# Substitutions in a minibinder against lumazine synthase

The target is an archaeal 6,7-dimethyl-8-ribityllumazine synthase.

Target sequence: MTRIGIVCGSFHKDEVNRMLDTVTSAVENEHVLGQVGASLMEPVWVPGAFEVPLATKRLLDAGCSGVVTLGIIERGQTLHGQAMGDAVMSALIALQLEYNRPVGLGIIGPGADPEHIEPRLVPHAKAAIQAVAHMLYVGP

Starting binder sequence: RSLFSLSPAAKRFYRLLEARIRAVADDPKISPEARQTLLNYYRGLVDDFVGDEDVRKALLSQIEDGLARQ

Predicted complex (target, then binder):
Amino acid sequence: MTRIGIVCGSFHKDEVNRMLDTVTSAVENEHVLGQVGASLMEPVWVPGAFEVPLATKRLLDAGCSGVVTLGIIERGQTLHGQAMGDAVMSALIALQLEYNRPVGLGIIGPGADPEHIEPRLVPHAKAAIQAVAHMLYVGP
Amino acid sequence: RSLFSLSPAAKRFYRLLEARIRAVADDPKISPEARQTLLNYYRGLVDDFVGDEDVRKALLSQIEDGLARQ
Repeated sequence: MTRIGIVCGSFHKDEVNRMLDTVTSAVENEHVLGQVGASLMEPVWVPGAFEVPLATKRLLDAGCSGVVTLGIIERGQTLHGQAMGDAVMSALIALQLEYNRPVGLGIIGPGADPEHIEPRLVPHAKAAIQAVAHMLYVGP
Repeated sequence: RSLFSLSPAAKRFYRLLEARIRAVADDPKISPEARQTLLNYYRGLVDDFVGDEDVRKALLSQIEDGLARQ
């Protein structure tokens, strides 16, 4: 009955797939959602981080009790990474408040140097789904 | 002057982050284990997304204070 949406940005798709595998394994093998009785939906893939907020909104409108978002925003090439990070994260937090539902923020941001992306893939993805589970468990 | 350079989106994001960190750190209904998990999650977000140096230092200090009370 309780459904958790997944939104994946396609920028650095191989790395984001590993984050997705981490989330699915945490639910299936570590039972992160077991106490709240929730299940993961099939992931929605979008071109990049700018499209993540709209896809998240659509899943919330469709009745998802929470959404986990996964992706990577690079900094090293342009100042666009910081501006994108600010806009995307502000939009996702606003969606949590608007719908009163958790949105897990598993996006690796522009503050991560390229050599630091790899070690963050698993911990960030797991933290994001754990945060969703915790907020569903503690309730209002 | 640096405050005048922050966009409205950045200000809203930082204010909401600060509020969420405080709520997690101070909520007696959250177990110490859950608090540690959530505070570490917010540390990752601050490290990756908070570009303003003064805000980042303040938020990280707030997180470390919350973890130290565990």

All structures and binding effects described here are computed predictions, not measurements.

## F13M + L16A + Y41F

Q: The starting binder, our first baseline, has no reliably modelled position on the target, so its contacts are unknown. What happens with F13M + L16A in its helix 1 and Y41F in its helix 2?

A: The mutant scores below the baseline. Its placement is also uncertain, so contacts cannot explain the drop.

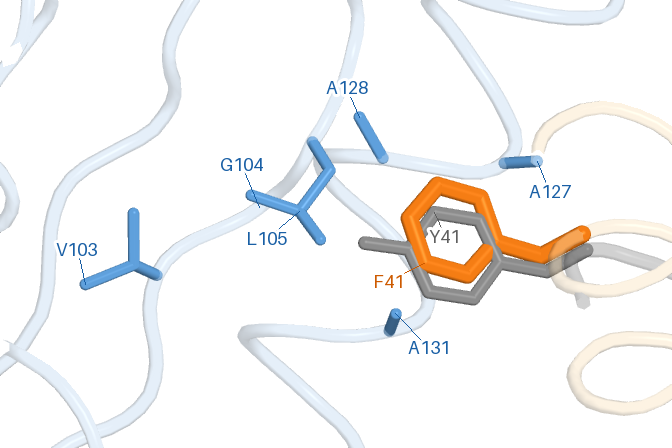
Binder Y41F near target V103, L105 and A131, with the old side chain gray, the new one orange and target residues blue. These views use one predicted model apiece and draw its polar contacts as dashes; the text counts only contacts that most of the models share.

## A10G + S31Y + A34S + Y41H

Q: This mutant replaces helical alanines with glycine and serine, enlarges loop residue S31 and puts histidine at 41, all without known contacts. How does it compare?

A: Predicted affinity is lower, and no dependable interface emerges.

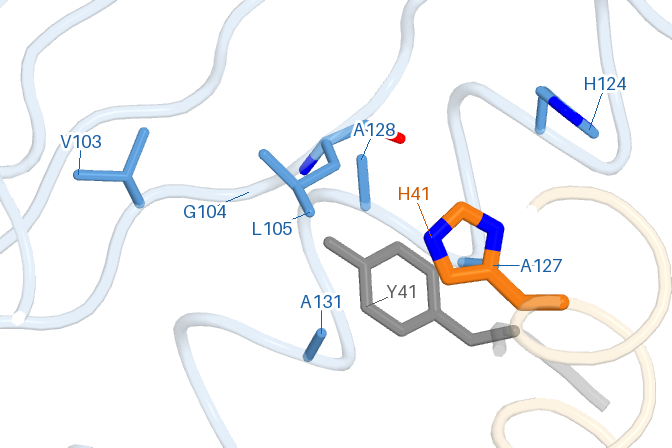
Binder Y41H near target L105, H124 and A127.

## L16Q + L38A + L45Y

Q: Binder L16, in helix 1, becomes polar, while in helix 2 L38 shrinks and L45 turns aromatic. None has an established target partner. What follows?

A: The mutant underperforms in silico and remains unplaced. Losing leucines may weaken the helical core or a potential binding face.

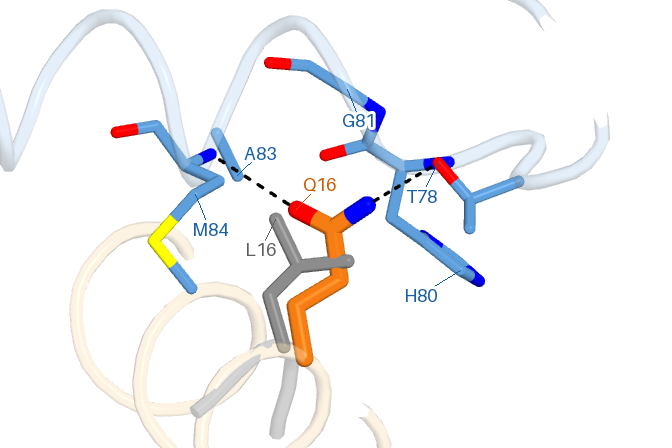
Binder L16Q near target H80, A83 and M84, with the old binder laid onto the new pose.

## F13R + A19P + L38I + G44A

Q: Still without contacts to consult, what do you expect from arginine and proline in helix 1, plus isoleucine and alanine in helix 2?

A: This combination scores below the baseline, with its docking unresolved. Proline may disrupt helix 1, though its effect is not isolated.

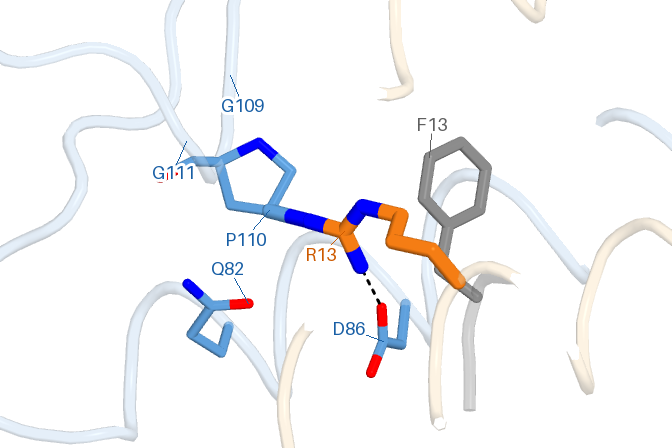
Binder F13R near target Q82, D86 and P110, with the old binder laid onto the new pose.

## R12K + D48Y + F49S

Q: R12K keeps a positive charge in helix 1, while D48Y + F49S shifts an aromatic ring along helix 2. The original contacts are unknown. Does this help?

A: No, predicted affinity is lower. No trustworthy complex is available to show why.

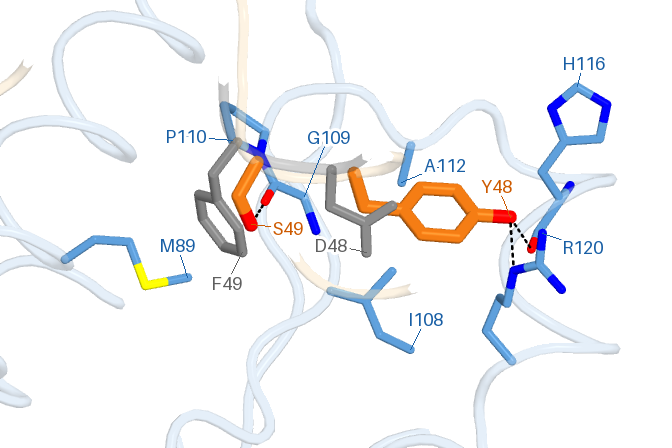
Binder F49S + D48Y near target M89, P110 and R120.

## F13L + L16A + F49Y

Q: F13 and L16 shrink in helix 1, and F49 gains a hydroxyl in helix 2. With no partners assigned to them, how does the mutant fare?

A: It underperforms in silico, again without a clear binding mode. The starting design remains the baseline.

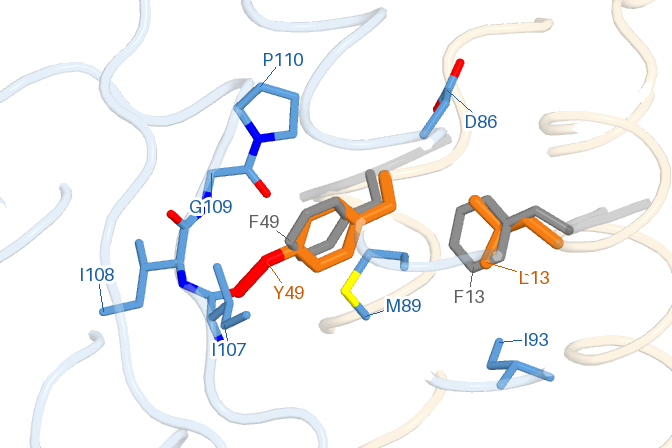
Binder F49Y + F13L near target D86, M89 and I107.

## A10G + F13R + A34S + T37F

Q: A10G + F13R alters helix 1, and A34S + T37F adds a hydroxyl and a ring to helix 2. The old residues have no known contacts. What is the result?

A: The mutant scores far above the baseline and replaces it. An interface now appears: binder R13 forms a salt bridge with target D86 and rests against target S90. Binder S34 hydrogen-bonds to target H134, and F37 lies across target A127, Q130, A131 and H134. G10 makes no lasting contact.

The target's small alanines plausibly leave room for a broad ring. T37F is also the only substitution not seen in an earlier mutant, but it is not tested alone.

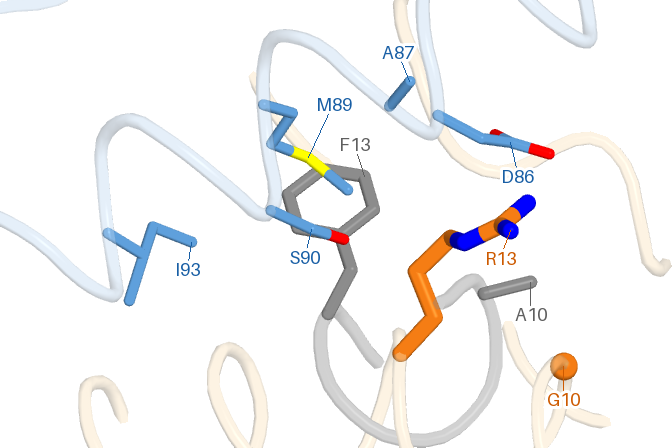
Binder F13R + A10G near target D86, M89 and S90.

## S5G + A9L + K29R

Q: Binder loop residues S5 and K29 and helix 1 residue A9 make no persistent target contact. Does replacing them matter?

A: Predicted affinity is lower. R29 gains a hydrogen bond to the backbone of target P140, while G5 and L9 stay unengaged, so the contacts do not explain the loss.

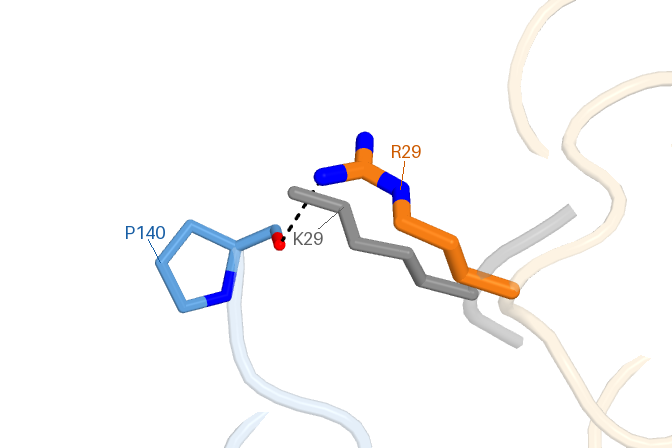
Binder K29R beside target P140.

## S7T + S31P + L45I + G51P

Q: In helix 2, L45 rests on target L105. In the loops, G51 grazes target Q82, while S7 and S31 have no steady partners. How do these substitutions fare?

A: The mutant outperforms the baseline in silico and is carried forward. I45 still meets target L105, P51 settles against target Q82, P31 brushes target Y137 and V138, and T7 stays free. Binder F49 gains contact with target L105, while R13 loses target S90. The prolines may stiffen the loops while adding nonpolar surface.

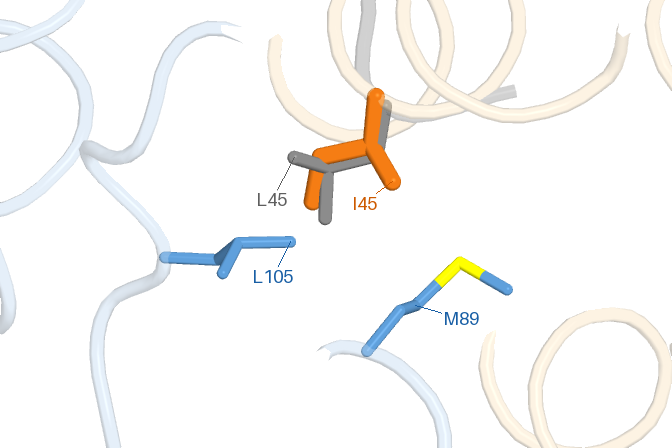
Binder L45I near target M89 and L105.

## R13L + L16A + R20I

Q: Along helix 1, R13 pairs with target D86, L16 touches target I93 and A94, and R20 touches target I93. What happens when the arginines turn hydrophobic and L16 shrinks?

A: Predicted affinity is higher, making this the new baseline. L13 covers target D86, M89 and S90, A16 meets target S90 and I93, and I20 reaches target I93 and L97. Elsewhere, binder Y42 gains a hydrogen bond to target Q96 and I30 meets target M135, while L17 loses target M89 and D48 loses target G109.

Target M89, I93 and L97 form a nonpolar stripe along a helix, and matching it probably outweighs the lost salt bridge.

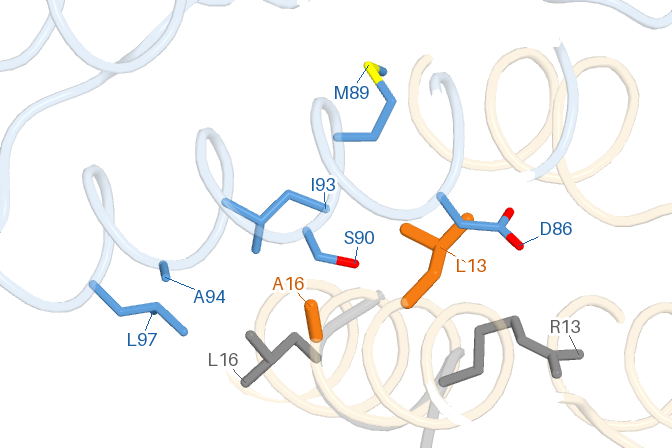
Binder R13L + L16A near target D86, M89, S90 and I93.

## L13N + K29W + I30Q + F49Y

Q: L13 covers target D86, M89 and S90. In the loop, K29 hydrogen-bonds to the backbone of target P140, and I30 touches target M135 and V138. F49 nestles against target G85, M89, I107, G109 and P110, its backbone bonded to target Q82. What does replacing them do?

A: The mutant scores far below the baseline and can no longer be placed reliably. Polar amides at 13 and 30 may suit their largely nonpolar partners poorly, although the other substitutions could contribute.

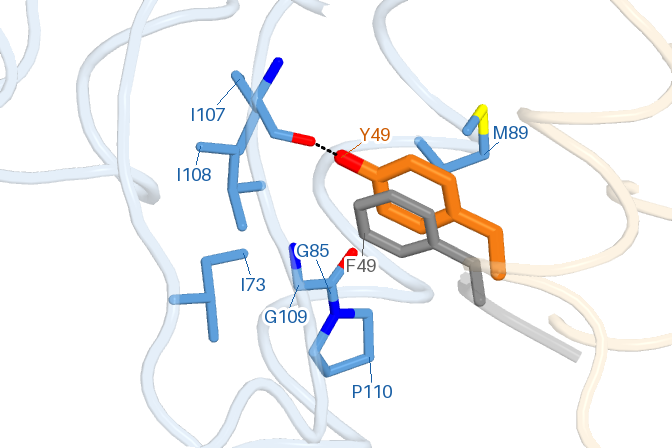
Binder F49Y near target G85, M89, I107 and P110.

## R1K + R15D + E64D

Q: Binder R1 at the N terminus, R15 in helix 1 and E64 in helix 3 have no stable target contacts. What comes of two conservative swaps and a charge reversal?

A: Predicted affinity is essentially unchanged, and the baseline stays. The new residues also remain off the interface, which likely explains the tolerance.

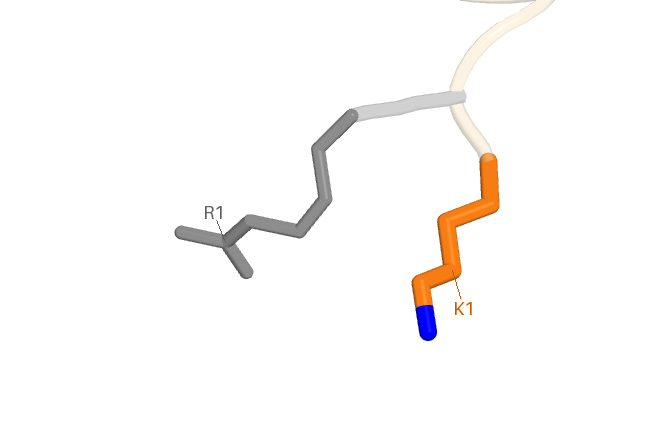
Binder R1K, with the old binder laid onto the new pose and no target residue close enough to draw.

## S5G + A9L + P31L

Q: S5 remains unengaged, A9 now grazes target D86, and loop residue P31 lightly touches target Y137 and V138. How do a glycine and two leucines compare?

A: This mutant scores above the baseline and takes its place. L9 reaches target A83 and A87, L31 lies against target Y137, V138 and G139, and G5 stays free. Binder R12 gains target S90, and K29 forms a backbone-to-backbone hydrogen bond with target G139, while I30 loses target M135 and V138.

The leucines appear to extend the interface at its edges. S5G + A9L underperforms alongside K29R on an earlier baseline, so any benefit from that pair seems to depend on context.

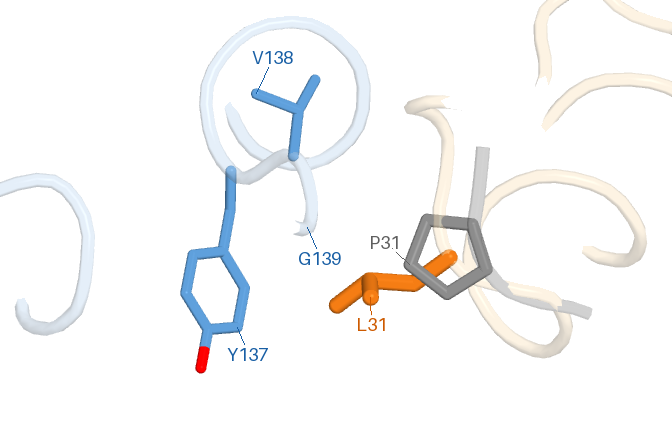
Binder P31L near target Y137, V138 and G139.

## A16L + F37T + F49Y

Q: A16 touches target S90 and I93, F37 covers target Q130, A131 and H134, and F49 sits against target G85, M89, G109 and P110. What if 16 and 37 revert and 49 becomes tyrosine?

A: The mutant underperforms in silico. L16 adds target A94, and Y49 adds a hydrogen bond to the backbone of target I107, but T37 retains only target H134. Binder L13 also loses target S90. Removing the ring at 37 may cost more than the new contacts return.

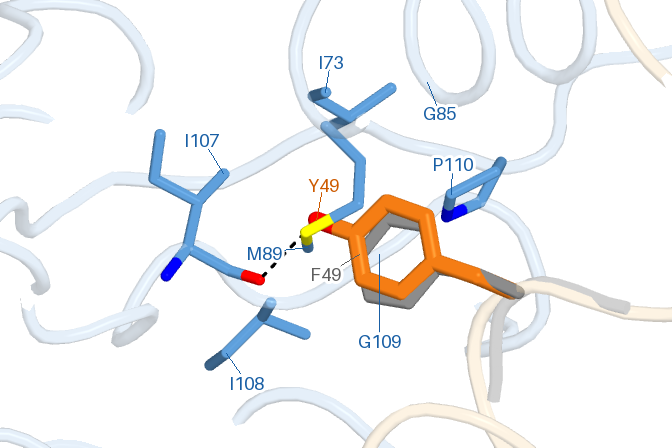
Binder F49Y near target M89, I107 and G109.

## S34H + Y41F + D48W

Q: Helix 2 makes hydrogen bonds from S34 to target H134, Y41 to the backbone of target L105, and D48 to target H124. Y41 also touches target A127 and A131. How do these aromatic replacements fare?

A: Predicted affinity is far lower, and the binding mode becomes uncertain. Phenylalanine lacks the bonding hydroxyl, and the larger residues at 34 and 48 may disturb the other bonds. Their separate effects are unknown.

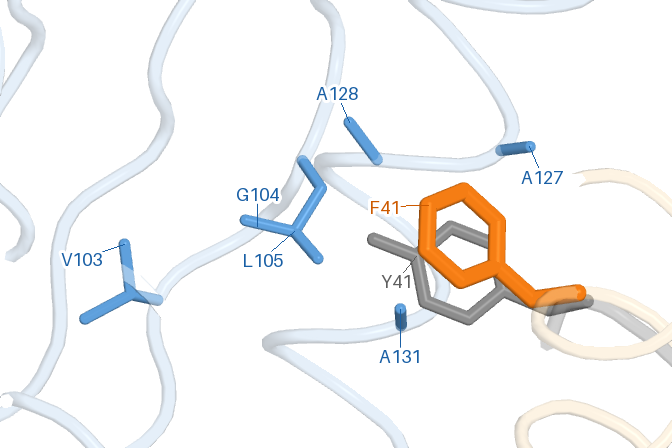
Binder Y41F near target L105, A127 and A131, with the mutant laid onto the baseline's pose.

## T7I + A19S + Y42F

Q: Loop residue T7 brushes target D86, A19 in helix 1 grazes target L97, and Y42 in helix 2 hydrogen-bonds to target Q96. What do these substitutions do?

A: The mutant scores below the baseline. I7 has no steady partner, S19 still grazes target L97, and F42 only skims target L105. Binder L9 loses target A87 and A16 loses target S90, despite gains elsewhere. The missing hydrogen bond is a plausible cause.

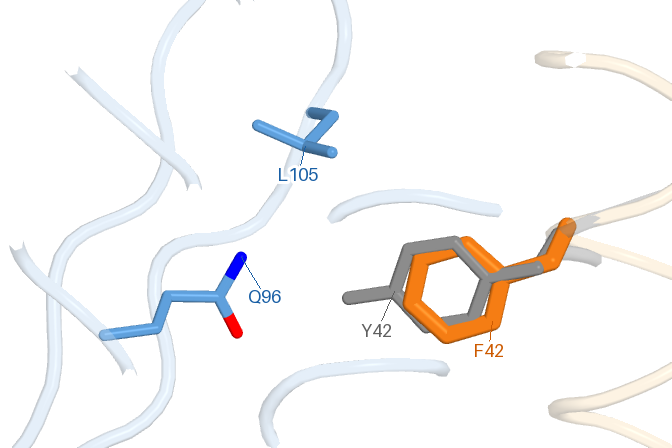
Binder Y42F near target Q96 and L105.

## I20L + K29L + D48W + P51L

Q: I20 touches target I93 and L97, K29 engages target V138 and G139, D48 bonds to target H124, and P51 rests on target Q82. Do leucines and a tryptophan help?

A: No, the mutant underperforms by a wide margin in silico. W48 reaches target I108, A112 and R120 and forms a backbone hydrogen bond with target G111, while L51 keeps target Q82. However, L20 loses target L97, L29 merely brushes target V138, and the bonds to target Q96, H124 and G139 disappear. Accommodating tryptophan may shift the binder at the expense of existing contacts.

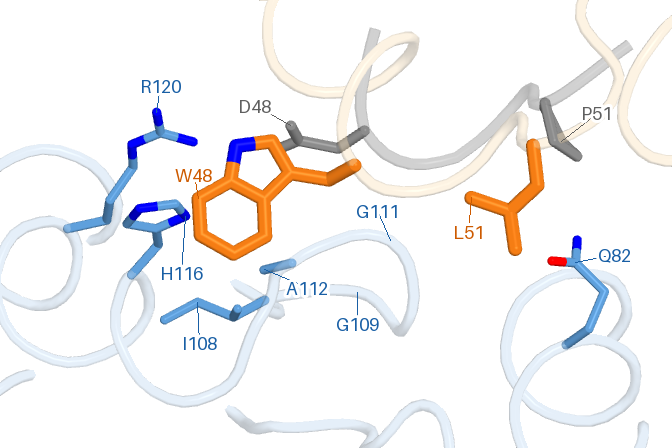
Binder D48W + P51L near target Q82, I108, A112 and R120.

## G10Y + L38I + Y41Q + Y42R

Q: G10 skims target D86, and L38 sits against target A131, H134 and M135. Y41 and Y42 hydrogen-bond to target L105 and Q96, respectively. What is the effect of replacing them?

A: Predicted affinity is far lower, with no dependable placement. Glutamine and arginine can form hydrogen bonds but probably cannot reproduce the tyrosines' shape. The changes at 10 and 38 may also interfere.

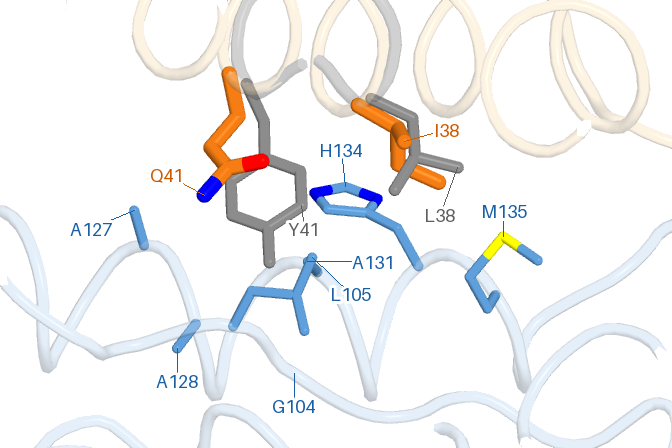
Binder Y41Q + L38I near target L105, A131 and M135, with the mutant laid onto the baseline's pose.

## The resulting binder and the target's preferences

The best design is the S5G + A9L + P31L mutant, which scores far above the start and has a confidently predicted interface. Relative to the start, it carries S5G + S7T + A9L + A10G + F13L + L16A + R20I + S31L + A34S + T37F + L45I + G51P.

Final binder sequence: RSLFGLTPLGKRLYRALEAIIRAVADDPKILPESRQFLLNYYRGIVDDFVPDEDVRKALLSQIEDGLARQ

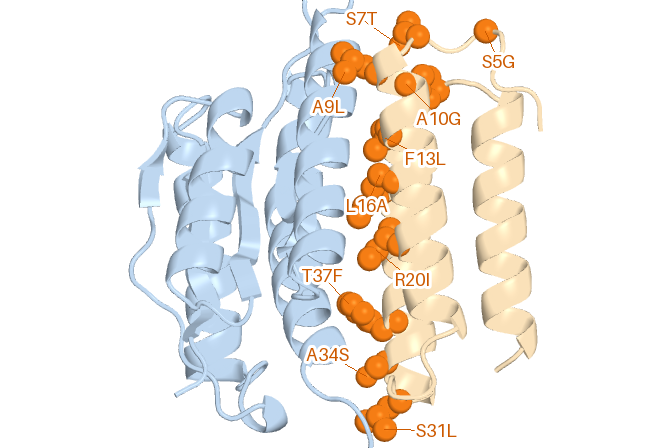
The final complex, with the target pale blue, the binder pale orange and side chains that differ from the start as orange spheres.

Because substitutions come in groups, preferences at single positions are inferences. The predictions favor a nonpolar face on binder helix 1, with L9, L13, a small A16, L17 and I20 following the target helix from A83 to L97. In the loops, they favor K29 and L31 beside target V138 and G139, and P51 against target Q82.

On helix 2, they favor hydrophobic packing: aromatic F37 and aliphatic L38 around target A131 and H134, I45 on target L105, and F49 near target M89 and P110. Hydrogen-bonding side chains complete this face, with binder S34, Y41, Y42 and D48 meeting target H134, the L105 backbone, Q96 and H124, respectively.

The predictions disfavor combinations that replace either of those tyrosines, remove the ring at 37, alter F49, put a bulky aromatic at 48, bring polar amides to 13 and 30, or insert proline into helix 1. New contacts alone are not enough: the favored designs extend nonpolar packing while keeping these helix 2 hydrogen bonds.